Interviewer: The target is an HTH marR-type domain-containing protein from Thermomonosporaceae.

Target sequence: MPGPERAEMVEELRSALQRSTMFTVLLHHATAAKAGLNVTDAQCINALSLDGPQTPGRLAQLMGITTGGAITAVIDRLEKAGYVRRSPDPDDRRRVIIEVVPEALARFGAYFEPIGHSFAEIVGGYDDERLGFLLDWLRDNNARMPGVIEEVRRLP

Starting minibinder, 79 residues: SKEFKRKFKKQLKEFKELLEEADRKGLRKNPKSRKVISSIGFLIYKGKRLAKWHGKKSSKNEFLKTLQKYLDELKKLLQ

Computed backbone of the complex, before any changes:
């Protein structure tokens, strides 16, 4: 039965999520700065890390970049800095695949040590049932988010 | 692909053993060790997708060589 305690808990959850998002943005800015990259360029490395090698078009979609030339500029900067490389698609020579250079991935990964340590300490305090619930919630939220983002883009 | 998977599995076992040694020696507290461990973790857990990519054999060899470089660095830090 919904009551004042549930409504307060839902509002606290909403506020906690908002604060978590704010800190995530700050973390990405800090990590990018340590790597000598702007946030967009670092996010490209993150996208490639999550999903592996991608075409520029798919990469732009994953990053939410809608301007046609913007993804090319990001890739150019990252390639010049030694973070990614272009390879021909073995199945279609007209297509280019973008991949992270392994040495660059390793150096980029070092900047994530503090959050990795923090994450390990937090999850170490949870049993498998609680971790499973959290994972399920995040999967549900991640599945919905592209639609929510598109809906926001269509607002007047 | 079979040979890559075998070599990668061997490296995963080496990493596990190095982590256990770092714990025993209290060296997970060392900032340098923690940064190298984070680099290895990125290669293992993010770089798996590189290993699945249909591409040049040289790209797979580059990945394995890079991972071994960082495993060797961690080994040096534990001595």

How does the binder sit?

Designer: Its second helix lies across the target, from Glu113 past Leu105 to the loop around Pro53. Its third helix meets target Arg85, Pro102 and Glu103. These structures, and every outcome we discuss, are computed predictions rather than measurements.

Interviewer: What does the binder mutation K69Y do?

Designer: Lys69, in the third helix, forms a salt bridge with target Glu103. With tyrosine there, the modelled interface deteriorates sharply. The mutant has no reliable pose, but the lost charge pairing is a plausible cause.

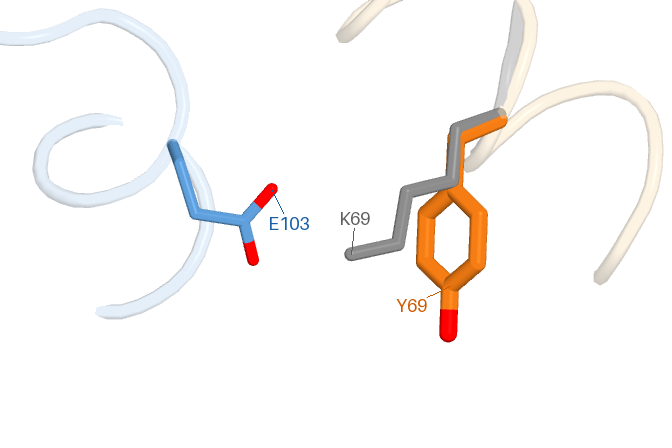
K69Y overlaid on the earlier pose near target Glu103, with the old side chain gray, the new orange and target residues blue. The close-ups each come from a single predicted structure, whose polar contacts are dashed; some don't hold up in repeat predictions, and the text doesn't count them.

Interviewer: And F42Y with F63M?

Designer: Binder Phe42 rests against target Leu105, Gly109 and Phe112, while binder Phe63 grazes target Pro102. This mutant scores far below the start and cannot be placed with confidence. Burying a hydroxyl in that nonpolar patch may be costly, though either mutation could be responsible.

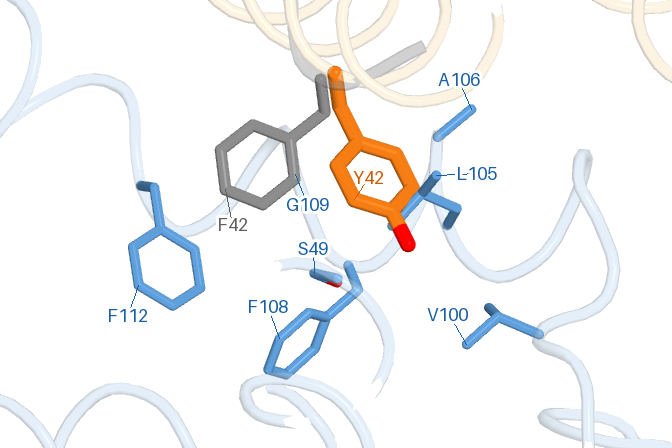
F42Y overlaid on the earlier pose, with target Leu105, Gly109 and Phe112.

Interviewer: What about R49Q with W53F?

Designer: Binder Arg49 hydrogen-bonds to the backbone of target Ser49 and Leu50, and the binder's loop residue Trp53 touches target Pro53 and Ile97. The modelled interface improves greatly, making this the running best. Gln49 now touches target Leu50, Phe53 touches target Pro53, and binder Lys35 reaches target Glu113. The sparser contacts at the mutated sites don't explain the gain.

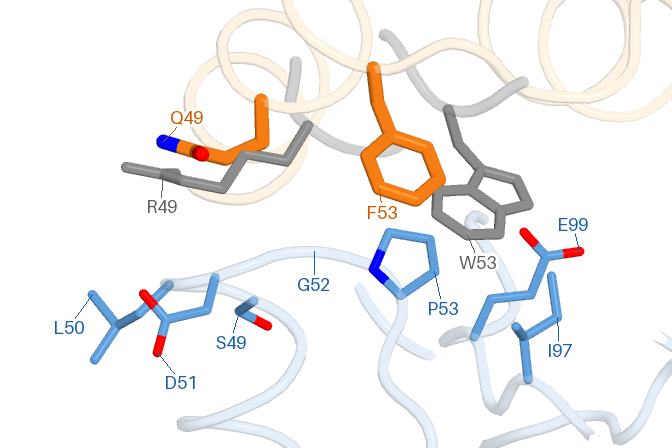
R49Q and W53F, with target Ser49, Leu50, Pro53 and Ile97.

Interviewer: How does L43V fare on that background?

Designer: Leu43, in the binder's second helix, contacts target Pro102 and Ala106. The mutant scores far below the running best. Valine reaches only Ala106, and binder Phe63 also loses Pro102, suggesting that this proline needs covering.

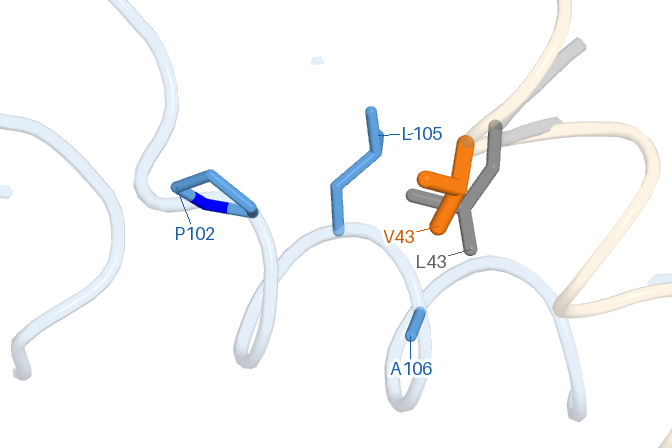
L43V, with target Pro102, Leu105 and Ala106.

Interviewer: What if F53W puts the tryptophan back?

Designer: Binder Phe53 sits against target Pro53, and the swap leaves the modelled interface essentially unchanged, so phenylalanine stays. Tryptophan adds contact with target Pro90 and Ile97 to no evident benefit. That points to R49Q as the source of the earlier gain.

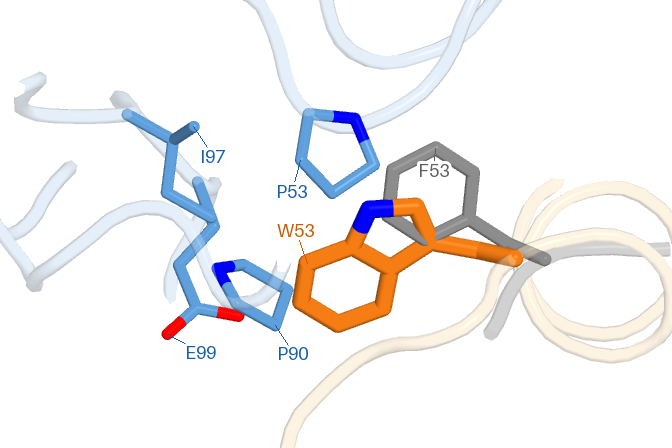
F53W, with target Pro53, Pro90 and Ile97.

Interviewer: And Q49Y together with E62W?

Designer: Binder Gln49 touches target Leu50, while binder Glu62 pairs with target Arg85 and touches Pro102. The modelled interface deteriorates badly. Tyr49 shifts to target Asp51, Gly52 and Pro53; Trp62 lies against Arg85 without a salt bridge; and binder Phe63 loses Pro102. The missing charge may matter, but the two effects aren't separated.

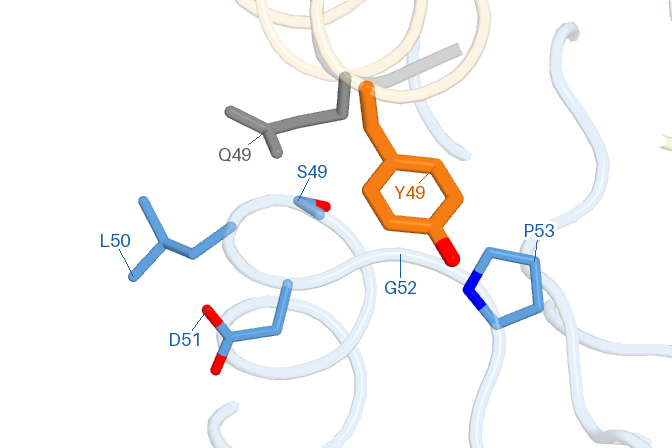
Q49Y, with target Leu50, Asp51, Gly52 and Pro53.

Interviewer: What happens with F63D?

Designer: Phe63, in the binder's third helix, leans on target Pro102. Aspartate there scores far below the running best, and no dependable pose emerges. A short, charged group is probably a poor partner for the nonpolar proline ring.

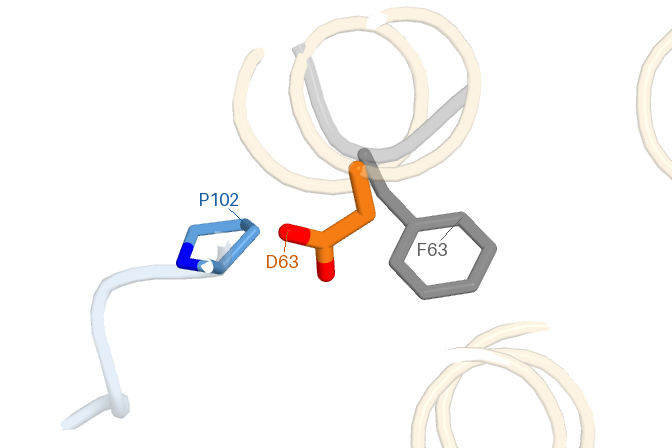
F63D overlaid on the earlier pose, with target Pro102.

Interviewer: And Y45Q?

Designer: Tyr45, in the binder's second helix, lies against target Ser49 and Leu50. The modelled interface improves, and the mutation is carried forward. Glutamine keeps both contacts and hydrogen-bonds to Ser49's side chain and backbone, which likely explains the gain. Binder Lys46 also picks up target Pro102.

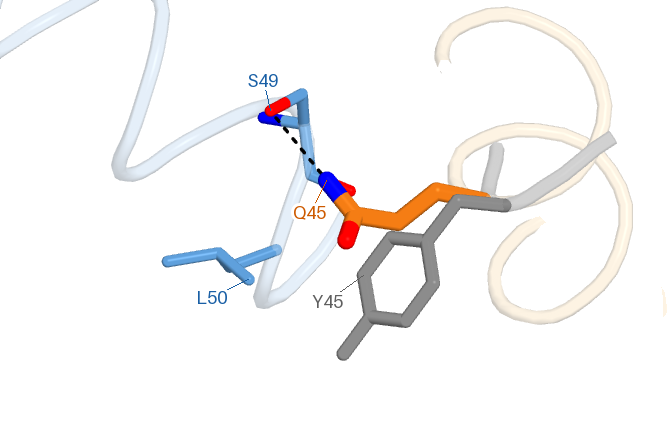
Y45Q, with target Ser49 and Leu50.

Interviewer: How about F63V?

Designer: This again replaces the ring beside target Pro102, and it scores below the running best. Valine still touches the proline, but binder Phe53 loses target Pro90 and Ile97, which it reaches in the running best. Bulk at position 63 may help seat that binder loop.

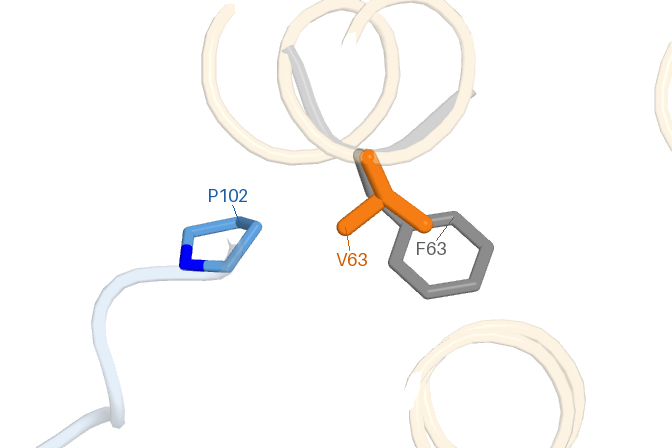
F63V, with target Pro102.

Interviewer: What do R34E and K35E do together?

Designer: Binder Arg34 forms a salt bridge with target Glu113 and touches target His117; binder Lys35 also meets Glu113. The modelled interface deteriorates steeply. Both new glutamates remain against Glu113, so repulsion is the likely reason. Binder Gln45 also loses a hydrogen bond to target Ser49, and binder Lys46 leaves target Pro102.

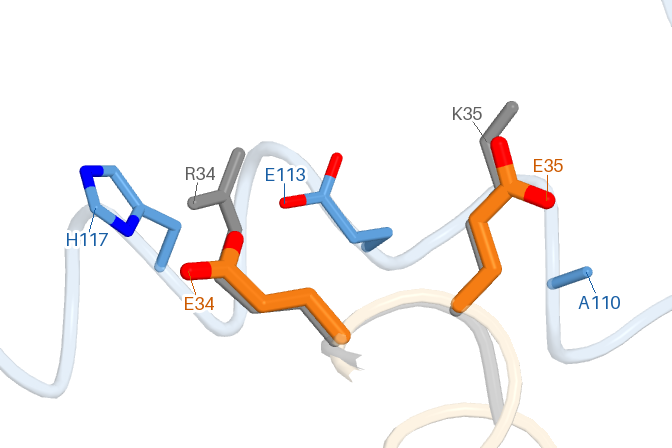
R34E and K35E, with target Glu113 and His117.

Interviewer: And K60N with E62D?

Designer: Binder Lys60 has no lasting target contact, whereas Glu62 meets target Arg85 and Pro102. The pair scores below the running best. Asn60 stays unengaged, Asp62 keeps the salt bridge but loses Pro102, and binder Phe53 loses target Pro90 and Ile97. Glutamate's length may count, although K60N could contribute.

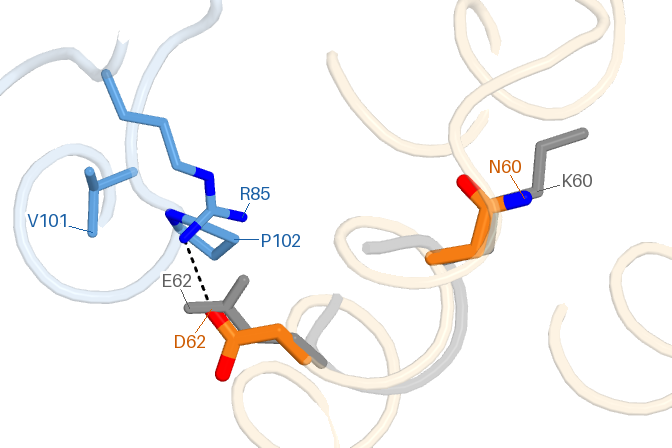
E62D and K60N, with target Arg85, Val101 and Pro102.

Interviewer: What about F53L?

Designer: Binder Phe53 spans target Pro53, Pro90 and Ile97. With leucine, the modelled interface deteriorates. It only brushes Pro53, and binder Gln45 loses a hydrogen bond to target Ser49. Since phenylalanine and tryptophan fare alike, this surface seems to prefer a broad aromatic ring.

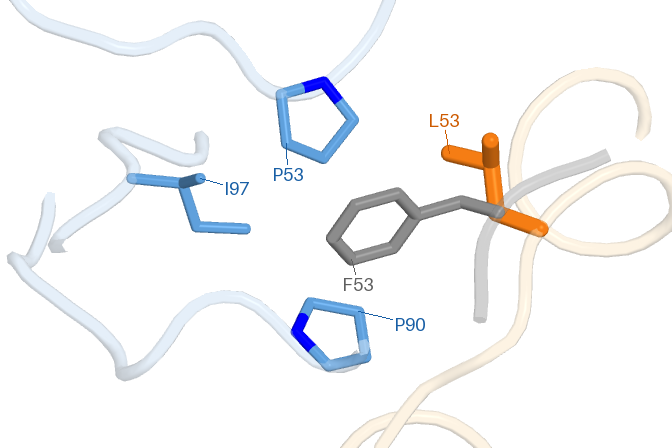
F53L, with target Pro53, Pro90 and Ile97.

Interviewer: And R28Y with S38L?

Designer: Arg28, in a binder loop, skims target His117, while binder Ser38 hydrogen-bonds to the backbone of target Gly109 and touches Glu113. This mutant scores below the running best. Tyr28 makes no consistent contact, and Leu38 trades the serine's contacts for target Phe112. The lost hydrogen bond is a possible cause, though neither mutation is seen alone.

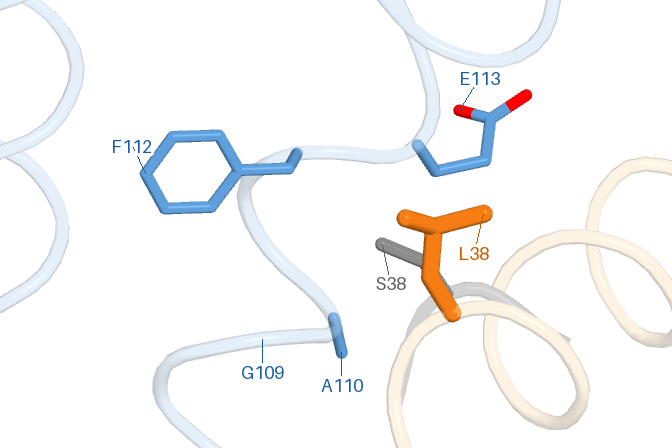
S38L, with target Gly109, Phe112 and Glu113.

Interviewer: What comes of L43K with G55L?

Designer: Binder Leu43 covers target Pro102 and Ala106, and binder Gly55 lies at the edge of target Pro90. The modelled interface deteriorates severely, leaving the pose uncertain. Lysine may bury a charge, or leucine may strain a loop that needs glycine's flexibility.

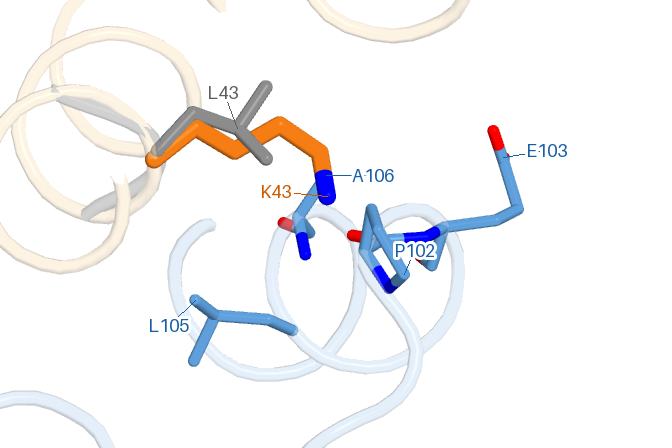
L43K overlaid on the earlier pose, with target Pro102 and Ala106.

Interviewer: And P31K?

Designer: Pro31, early in the binder's second helix, hardly reaches target Glu113. The mutant scores about level with the running best and isn't kept. Lysine touches Glu113 without forming a salt bridge, perhaps too peripheral a contact to matter.

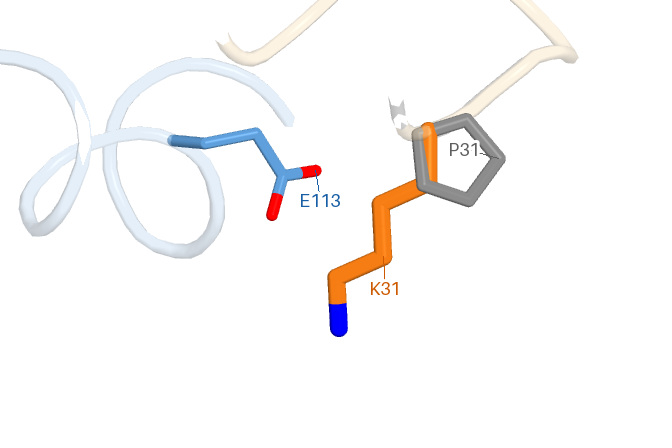
P31K, with target Glu113.

Interviewer: How about K46Y?

Designer: Binder Lys46 now hydrogen-bonds to the backbone of target Val100 and touches Val100, Pro102 and Leu105. The mutant scores above the running best and replaces it. Tyrosine keeps that hydrogen bond and the Val100 and Leu105 contacts, exchanging Pro102 for target Leu48, Gly52 and Pro53. Binder Leu50 also gains contact with Pro53. The ring probably fills this space more fully.

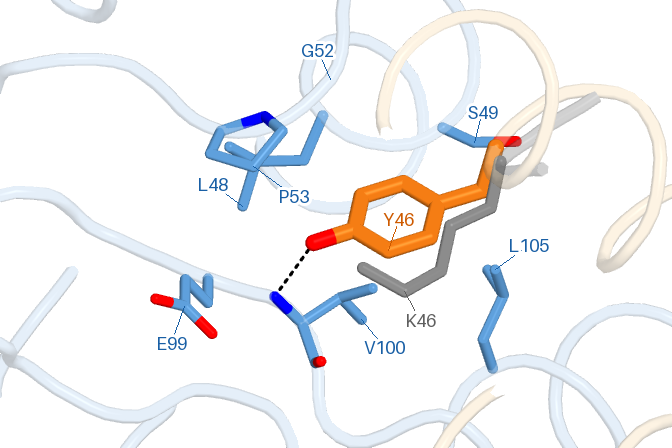
K46Y, with target Leu48, Gly52, Pro53, Val100 and Leu105.

Interviewer: Which design is best overall?

Designer: The one carrying Y45Q, K46Y, R49Q and W53F. It scores far above the start, and its interface is predicted with confidence.

Final sequence: SKEFKRKFKKQLKEFKELLEEADRKGLRKNPKSRKVISSIGFLIQYGKQLAKFHGKKSSKNEFLKTLQKYLDELKKLLQ

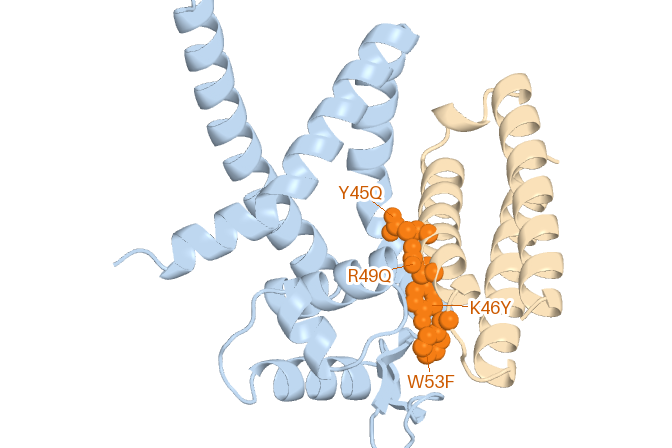
The final complex, with the target pale blue, the binder pale orange and side chains that differ from the start as orange spheres.

Interviewer: So what does this target want from a binder?

Designer: The predictions favor a nonpolar centre, with binder Phe42 against target Leu105 and Phe112, and binder Leu43 and Phe63 over target Pro102. Nearby, they favor tyrosine at binder position 46 for packing and a backbone hydrogen bond, glutamines at 45 and 49 along target Ser49 and Leu50, and an aromatic ring at 53.

Around that centre, the favored designs pair binder Arg34, Glu62 and Lys69 with target Glu113, Arg85 and Glu103 respectively, and keep binder Ser38 hydrogen-bonded to target Gly109. The evidence for binder positions 34, 38, 42 and 62 comes from paired mutations, so it is less certain. The predictions argue against placing acids beside target Glu113, giving up the salt bridges, and shrinking or charging the side chains that cover target Pro102.